A loop phenylalanine, flanked by a proline and a histidine, was the most distinctive residue of the site examined on the target, a cupin type-2 domain-containing protein. The binder was a nanobody, and both chains are numbered sequentially as shown. All structures and outcomes were computational predictions, untested by experiment.

Target sequence: MKNIVKKENAVSRQFLGVDFVVLSIGKDSMVTKMLYKATDNVPFHKHPNEQSGYVISGKYNLKFGGEEFALSEGDTYSIPANIEHSIEIIEAGEVVDVFTPIREDYL

Starting nanobody: QLQLVESGGGLVQAGGSMRLSCAASGSIIKYIMGWHRQAPGKQRELVAAILLEYTKYDDSVKGRFTISRDNTKNTVYLQMNSLKVEDTAVYYCARFSGVDTDEWDYWGQGTQVTVSS

The two are predicted to dock like this:
Amino acid sequence: MKNIVKKENAVSRQFLGVDFVVLSIGKDSMVTKMLYKATDNVPFHKHPNEQSGYVISGKYNLKFGGEEFALSEGDTYSIPANIEHSIEIIEAGEVVDVFTPIREDYL
Amino acid sequence: QLQLVESGGGLVQAGGSMRLSCAASGSIIKYIMGWHRQAPGKQRELVAAILLEYTKYDDSVKGRFTISRDNTKNTVYLQMNSLKVEDTAVYYCARFSGVDTDEWDYWGQGTQVTVSS
């Protein structure tokens, strides 16, 4: 568990070619921050974790459940576990994601 | 359910070329698609992957193999040039579904590629 993570100590990772950092890791939840570039694409994928997000900056088109949702600064989402989703980057920026349970593959 | 059907395999001499096709029964747009192979007695391994126009290759095939797609036909291709005996394997088309390189949820039946010396 990593209950407190200072930004200078965040672990850098990649997911499907997208840069991100792993932040706090609790018993039941994990916080990450995505560092989206304009050239990034998040393909359709799924995982057993519920994913709740908060858009810090940038513009995105989130697709899941057969629908599309435009997202910008201050918008939030919650993607249920095991639901296929994709993210198109319209404008580069940062998004905080919280996963429940923790993403074991990010450890 | 998505179905993937590979074709184009067969017997070829070393130094030769072959093109594999993978026809999908549904949309593969914005999914990672991959070609895998399994040689006799070996683990199945990812050979090439494609997302939109971006491609990634195993080091053993870089410069010889080219993955491509035709979205209007829902088809993925593997162009194999300068074939070697060690390229002999069953080649599988698959669609990525997860977060790890091993989480592929739909697989074709495979097509045999045999490279003779």
């Amino acid at each position: 568990m990593k209950n407190i993570v200072k930004k200078e100590n965040a672990v850098s990772r990649q997911f499907l070619g997208v840069d991100f950092v792993v932040l706090s890791i609790g018993k039941d939840s994990m916080v990450t921050k995505m560092l989206y570039k304009a050239t990034d694409n998040v393909p359709f994928h799924k995982h057993p974790n519920e994913q709740s997000g908060y858009v810090i900056s940038g513009k995105y088109n989130l697709k899941f459940g057969g629908e599309e949702f435009a997202l910008s600064e201050g918008d939030t989402y919650s993607i249920p576990a095991n639901i296929e989703h994709s993210i198109e980057i319209i404008e580069a920026g940062e998004v905080v994601d919280v996963f429940t349970p923790i993403r074991e593959d990010y450890l | 359910q998505l179905q993937l059907v590979e074709s184009g395999g067969g017997l070829v001499q070393a130094g030769g070329s072959m093109r594999l096709s993978c026809a999908a029964s549904g949309s593969i747009i914005k999914y990672i698609m991959g070609w895998h192979r399994q040689a006799p007695g070996k683990q199945r391994e990812l050979v090439a992957a494609i997302l939109l126009e971006y491609t990634k290759y195993d080091d053993s095939v870089k410069g010889r193999f080219t993955i491509s797609r035709d979205n209007t036909k829902n088809t993925v291709y593997l162009q194999m040039n300068s074939l070697k005996v060690e390229d002999t394997a069953v080649y599988y088309c698959a669609r990525f579904s997860g977060v790890d390189t091993d989480e592929w949820d739909y697989w074709g039946q495979g097509t045999q590629v045999t490279v003779s010396s």

The starting nanobody, which served as the initial working design, could not be placed reliably on the target, so its residues had no assignable contacts. The first design combined L51I in CDR2 with S97G and V99S in CDR3. It ranked worse and also lacked a dependable pose, leaving no structural explanation.

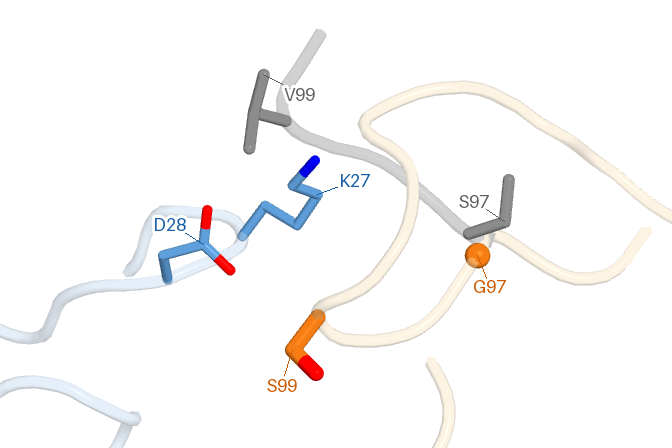
V99S and S97G near target Lys27 and Asp28, with the old binder overlaid on the new pose (old side chains gray, new ones orange, target residues blue). These views use one predicted model apiece and draw its polar contacts as dashes; only those that persist from model to model count as bonds in the text.

The next design introduced I29D into CDR1 of the starting sequence. The substitution was predicted to be neutral and was not kept. Asp29 only grazed target Phe44.

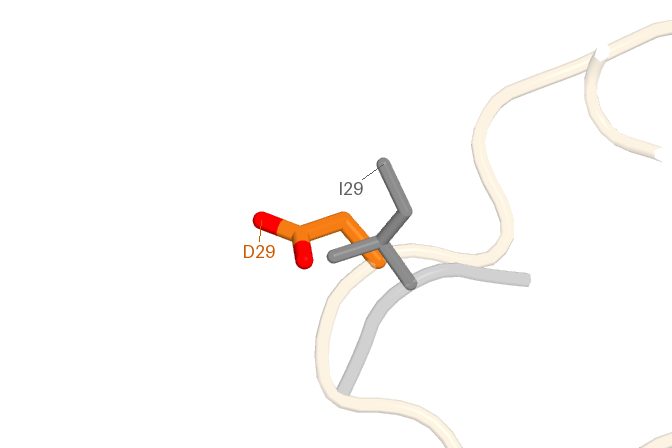
I29D, with no target residue close enough to be drawn.

V99T exchanged a methyl group for a hydroxyl in CDR3. This design underperformed the starting nanobody in silico, and its placement was too uncertain to suggest why.

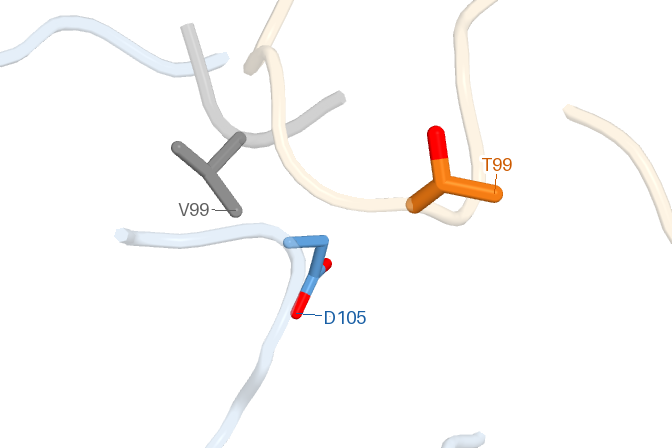
V99T near target Asp105, with the old binder overlaid on the new pose.

K30Q replaced a charged CDR1 side chain with a neutral amide. The modelled interaction got stronger, and this became the working design. In a now defined pose, Gln30 hydrogen-bonded to target Asn41, Lys63, Ser86 and the Val42 backbone, lay against Asn41, Phe44 and Ser86, and paired its main chain with that of Phe44. An amide both donates and accepts hydrogen bonds, which probably suited this polar patch, whereas lysine may have been repelled by target Lys63.

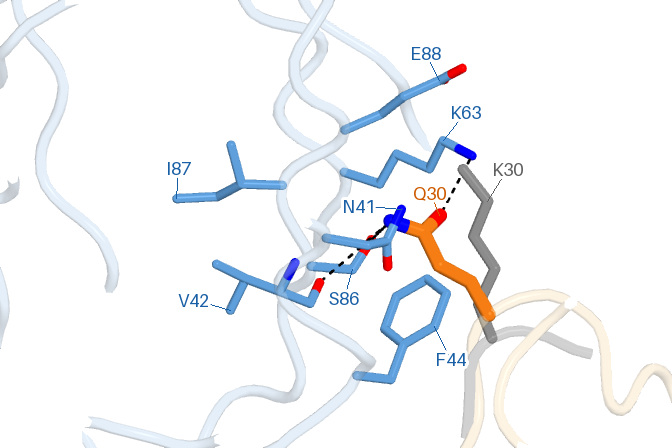
K30Q among target Asn41, Val42, Phe44, Lys63 and Ser86.

Q30K, Y31D and G98R were then made together. Besides the Gln30 network, they altered Tyr31, which rested on target Phe44 and Glu84 and hydrogen-bonded to the latter, and Gly98, which brushed target His45 and Lys46. The design ranked far worse, and the pose became uncertain. Losing the amide, losing the ring or putting an acid near Glu84 could each have contributed.

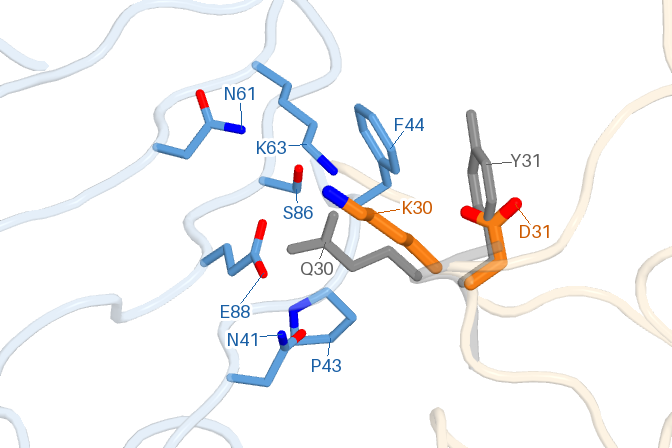
Q30K and Y31D overlaid on the earlier pose, near target Asn41, Phe44, Lys63 and Ser86.

Another design changed the same CDR1 pair through Q30V and Y31M, adding L52I where leucine had contacted target Asn41. It was predicted to weaken binding greatly, and no reliable placement remained. Neither valine nor methionine could reproduce the original side-chain hydrogen bonds, a plausible cause that could not be separated from L52I.

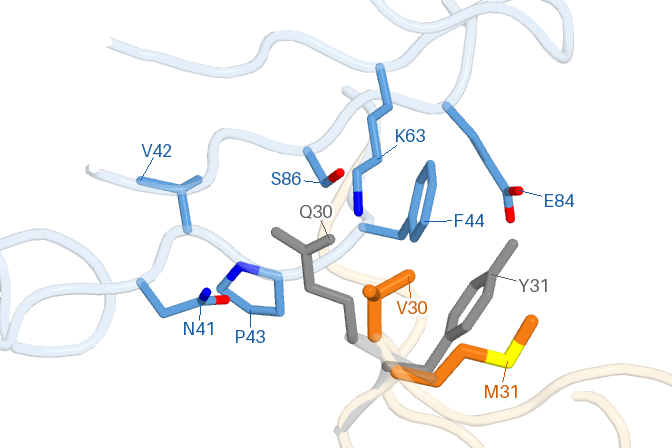
Q30V and Y31M overlaid on the earlier pose, near target Asn41, Phe44, Glu84 and Ser86.

I29D was next combined with L52K and Y54K. Leu52 had lain against target Asn41, while Ile29 and Tyr54 had only skimmed target Phe44 and Thr39, respectively. The combination outperformed the working design in silico and was carried forward. Lys54 hydrogen-bonded to the Thr39 backbone and binder Leu51 settled against Asn41, while Asp29 and Lys52 made only marginal contact. Gln30 lost its hydrogen bonds to Asn41 and Val42 and its packing on Ser86. The new CDR2 contacts may have outweighed those losses, although no single substitution could be credited.

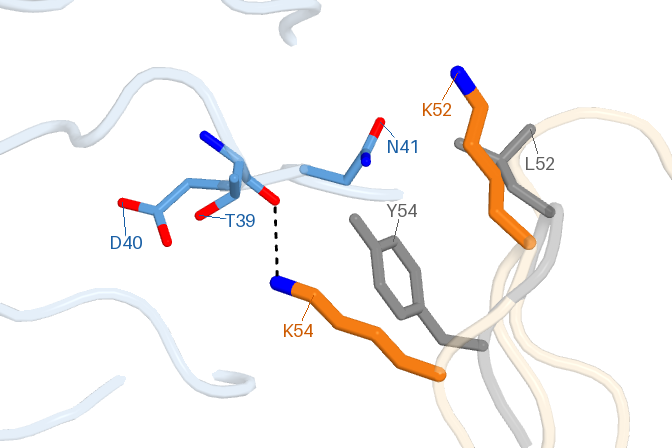
L52K and Y54K beside target Thr39, Asp40 and Asn41.

L51D put a carboxylate where leucine had packed against target Asn41 and Pro43. The ranking was essentially unchanged, so the working design kept leucine. Asp51 hydrogen-bonded to Asn41 and still touched Pro43, and Gln30 recovered its lost contacts. These gains were perhaps cancelled by the loss of contacts from binder Lys54, Phe96 and Ser97 to target Thr39, Leu16 and Lys46, respectively.

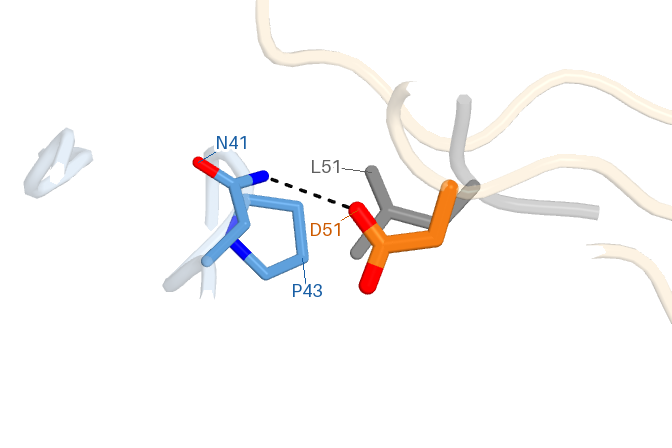
L51D beside target Asn41 and Pro43.

F96L shortened a CDR3 residue that leaned on target Leu16. The substitution was predicted to be deleterious. Leu96 found no lasting partner, and the main-chain bond from binder Ser97 to target Lys46 disappeared, although Val99 reached Leu16 and Gln30 regained some contacts. The larger ring may have helped to position CDR3.

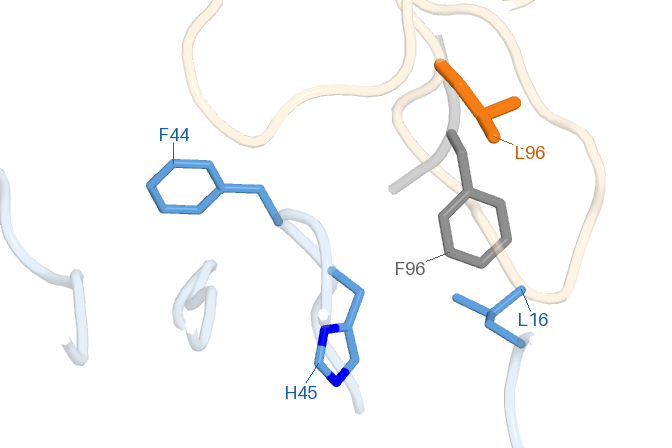
F96L with target Leu16, Phe44 and His45.

The same F96L substitution was then joined by T101V and D102N, at positions without persistent target contacts. This design ranked worse than the working design. Leu96 scarcely reached target Phe44, the other new residues remained unengaged, and binder Leu51 left target Asn41. The result was consistent with an uncompensated loss of the ring.

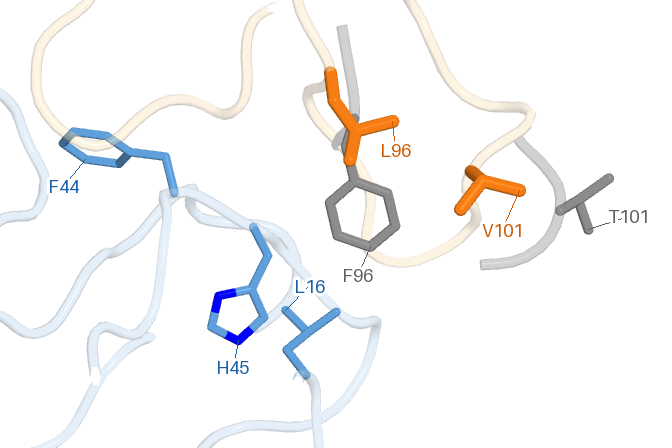
F96L and T101V with target Leu16, Phe44 and His45.

R95A, F96V and V99H altered a stretch of CDR3 in which Arg95 formed a salt bridge with target Glu84, and Phe96 and Val99 touched target Leu16 and Phe15, respectively. The modelled interaction got much weaker, and the nanobody could no longer be placed with confidence. Removing an ion pair along with hydrophobic packing may have unseated the loop.

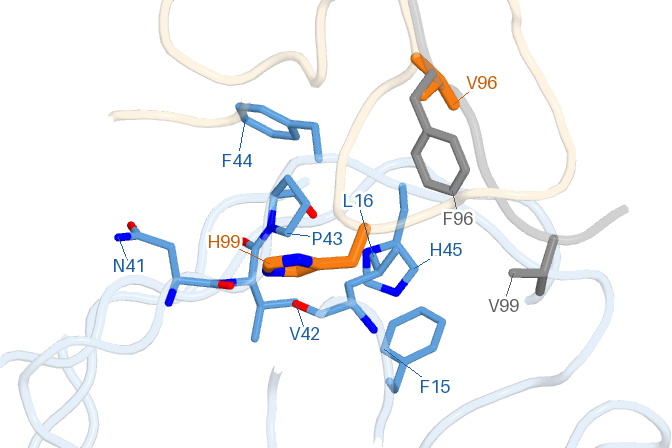
V99H and F96V overlaid on the earlier pose, near target Phe15, Leu16, Phe44 and His45.

The following design carried L51S, S97H and D100T. Leu51 had contacted target Asn41 and Pro43, Ser97 had shared a main-chain hydrogen bond with target Lys46, and Asp100 had no regular partner. In silico, the design underperformed. His97 lay against Lys46, but Ser51 made no stable contact, binder Phe96 left target Leu16, and binder Lys54 switched from the backbone of target Thr39 to that of Gly17. Lost packing was one possible cause among these shifts.

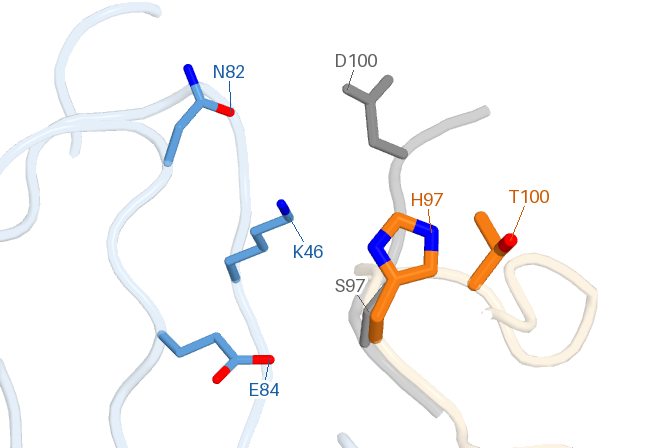
S97H and D100T near target Lys46, Asn82 and Glu84.

Y31E, S97N and D105M changed the tyrosine touching target Phe44 and Glu84, the serine paired with target Lys46, and a binder aspartate close to the like-charged Glu84. Together they were predicted to be strongly deleterious, leaving no trustworthy pose. Any relief of repulsion at position 105 may have been outweighed by trading the Tyr31 ring for another acid near Glu84.

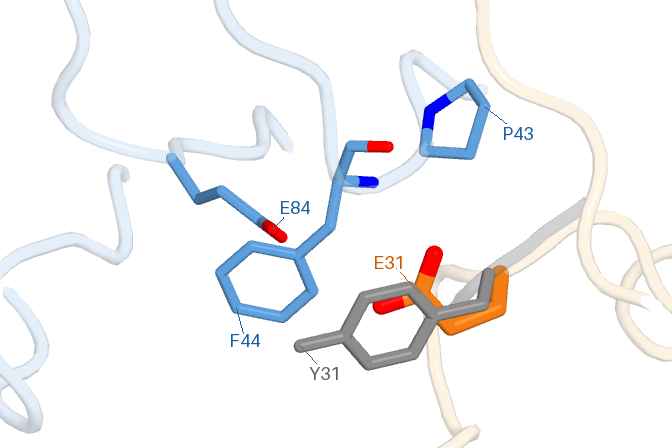
Y31E with target Pro43, Phe44 and Glu84.

G98E added an acidic side chain where glycine had lightly touched target His45 and Lys46. It was predicted to weaken binding. Glu98 only skirted target Lys46, His47 and Pro48, forming no salt bridge. Binder Val99 gained contact with His45, but Phe96 lost target Leu16, suggesting that the loop shifted for little return.

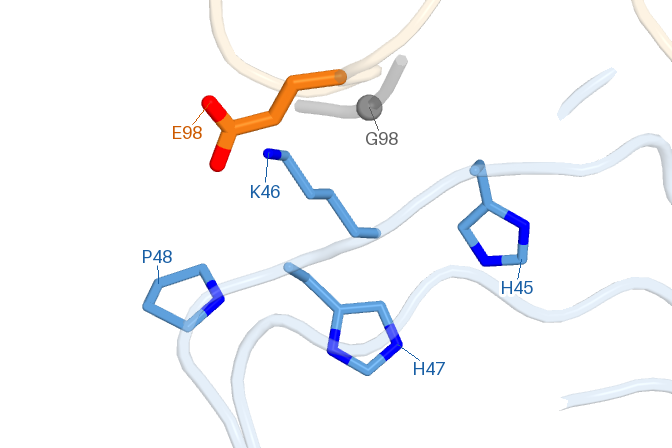
G98E beside target His45, Lys46, His47 and Pro48.

G98P changed the same glycine, accompanied by L51D at the contact with target Asn41 and Pro43 and by T55A at a position with no steady partner. The design ranked better and became the working design. Pro98 packed against target His45 and Glu84 and made a main-chain hydrogen bond to Lys46, while Asp51 bonded to Asn41 and Gln30 regained its Asn41, Val42 and Ser86 interactions. The binder lost the Arg95 salt bridge, the Phe96 packing and the Ser97 bond. Proline may have stiffened CDR3 in a complementary shape, and L51D alone had been neutral, but the effect of G98P was not isolated.

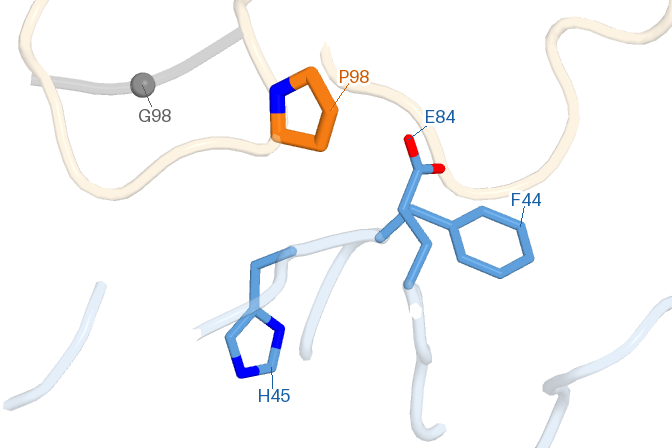
G98P near target Phe44, His45 and Glu84, with the old binder overlaid on the new pose.

D51T replaced the aspartate that hydrogen-bonded to target Asn41 and touched Pro43. It ranked far worse, and the pose was no longer defined. Because leucine had also been tolerated here, lost charge seemed an incomplete explanation; the β-branched shape of threonine may have fitted poorly.

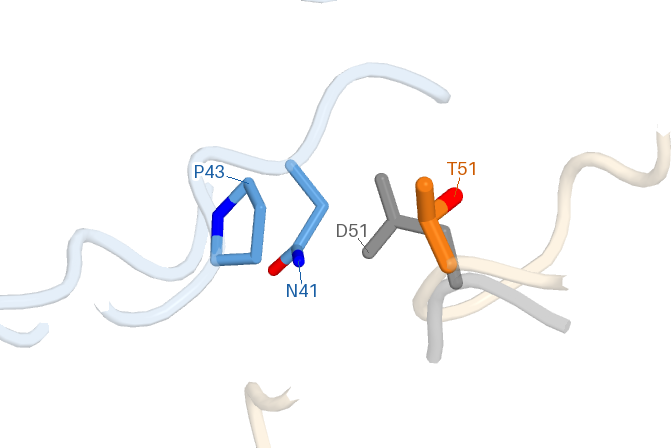
D51T beside target Asn41 and Pro43.

V99S placed a small polar residue where valine had rested against target Lys46. The substitution was predicted to be beneficial and was retained. Ser99 hardly touched Lys46, so the contacts did not explain the gain. V99S had also been part of the lower-ranking first design, but with different companions and background.

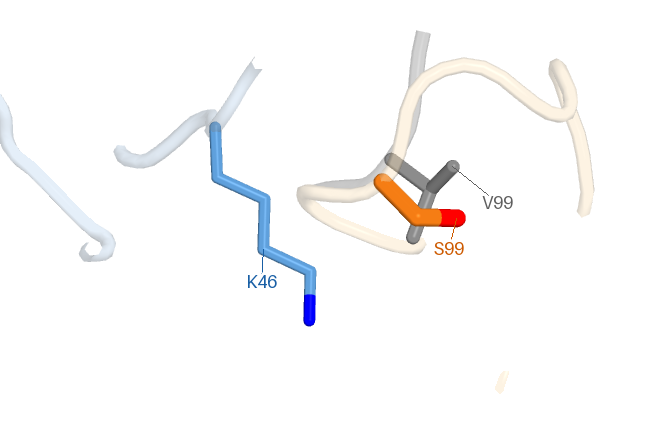
V99S beside target Lys46.

This last design was the best overall, carrying I29D, K30Q, L51D, L52K, Y54K, T55A, G98P and V99S. It ranked far better than the starting nanobody, and its interface was predicted with moderate confidence.

Final nanobody: QLQLVESGGGLVQAGGSMRLSCAASGSIDQYIMGWHRQAPGKQRELVAAIDKEKAKYDDSVKGRFTISRDNTKNTVYLQMNSLKVEDTAVYYCARFSPSDTDEWDYWGQGTQVTVSS

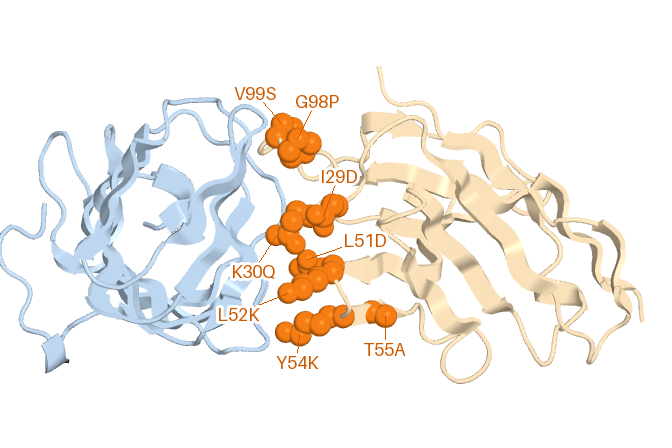
The final complex, with the target pale blue, the binder pale orange and side chains that differ from the start as orange spheres.

The predictions favored a binder that followed the target loop from Thr39 to Lys46, combining hydrogen bonds with packing around Pro43 and Phe44. In CDR1, the best-supported preference was for glutamine at position 30, whose amide engaged target Asn41 and the Val42 backbone. Beside it, Tyr31 offered a ring to Phe44 and a hydrogen bond to Glu84, and hydrophobic Ile32 covered Pro43. In the final model, binder Asp29 and Lys52 formed salt bridges with target Lys63 and Glu88, and Lys54 bonded to the Thr39 backbone, although none was shown to help alone.

Position 51 accepted aspartate or leucine against target Asn41 and Pro43. The favored CDR3 kept phenylalanine at 96, despite its lack of a final contact, and had proline at 98 against target His45 and Glu84, followed by a small serine. The predictions disfavored lysine at 30, threonine at 51, leucine at 96, glutamate at 98 and, in the starting background, threonine at 99. Every design that replaced Tyr31 also ranked far worse, although each carried other substitutions.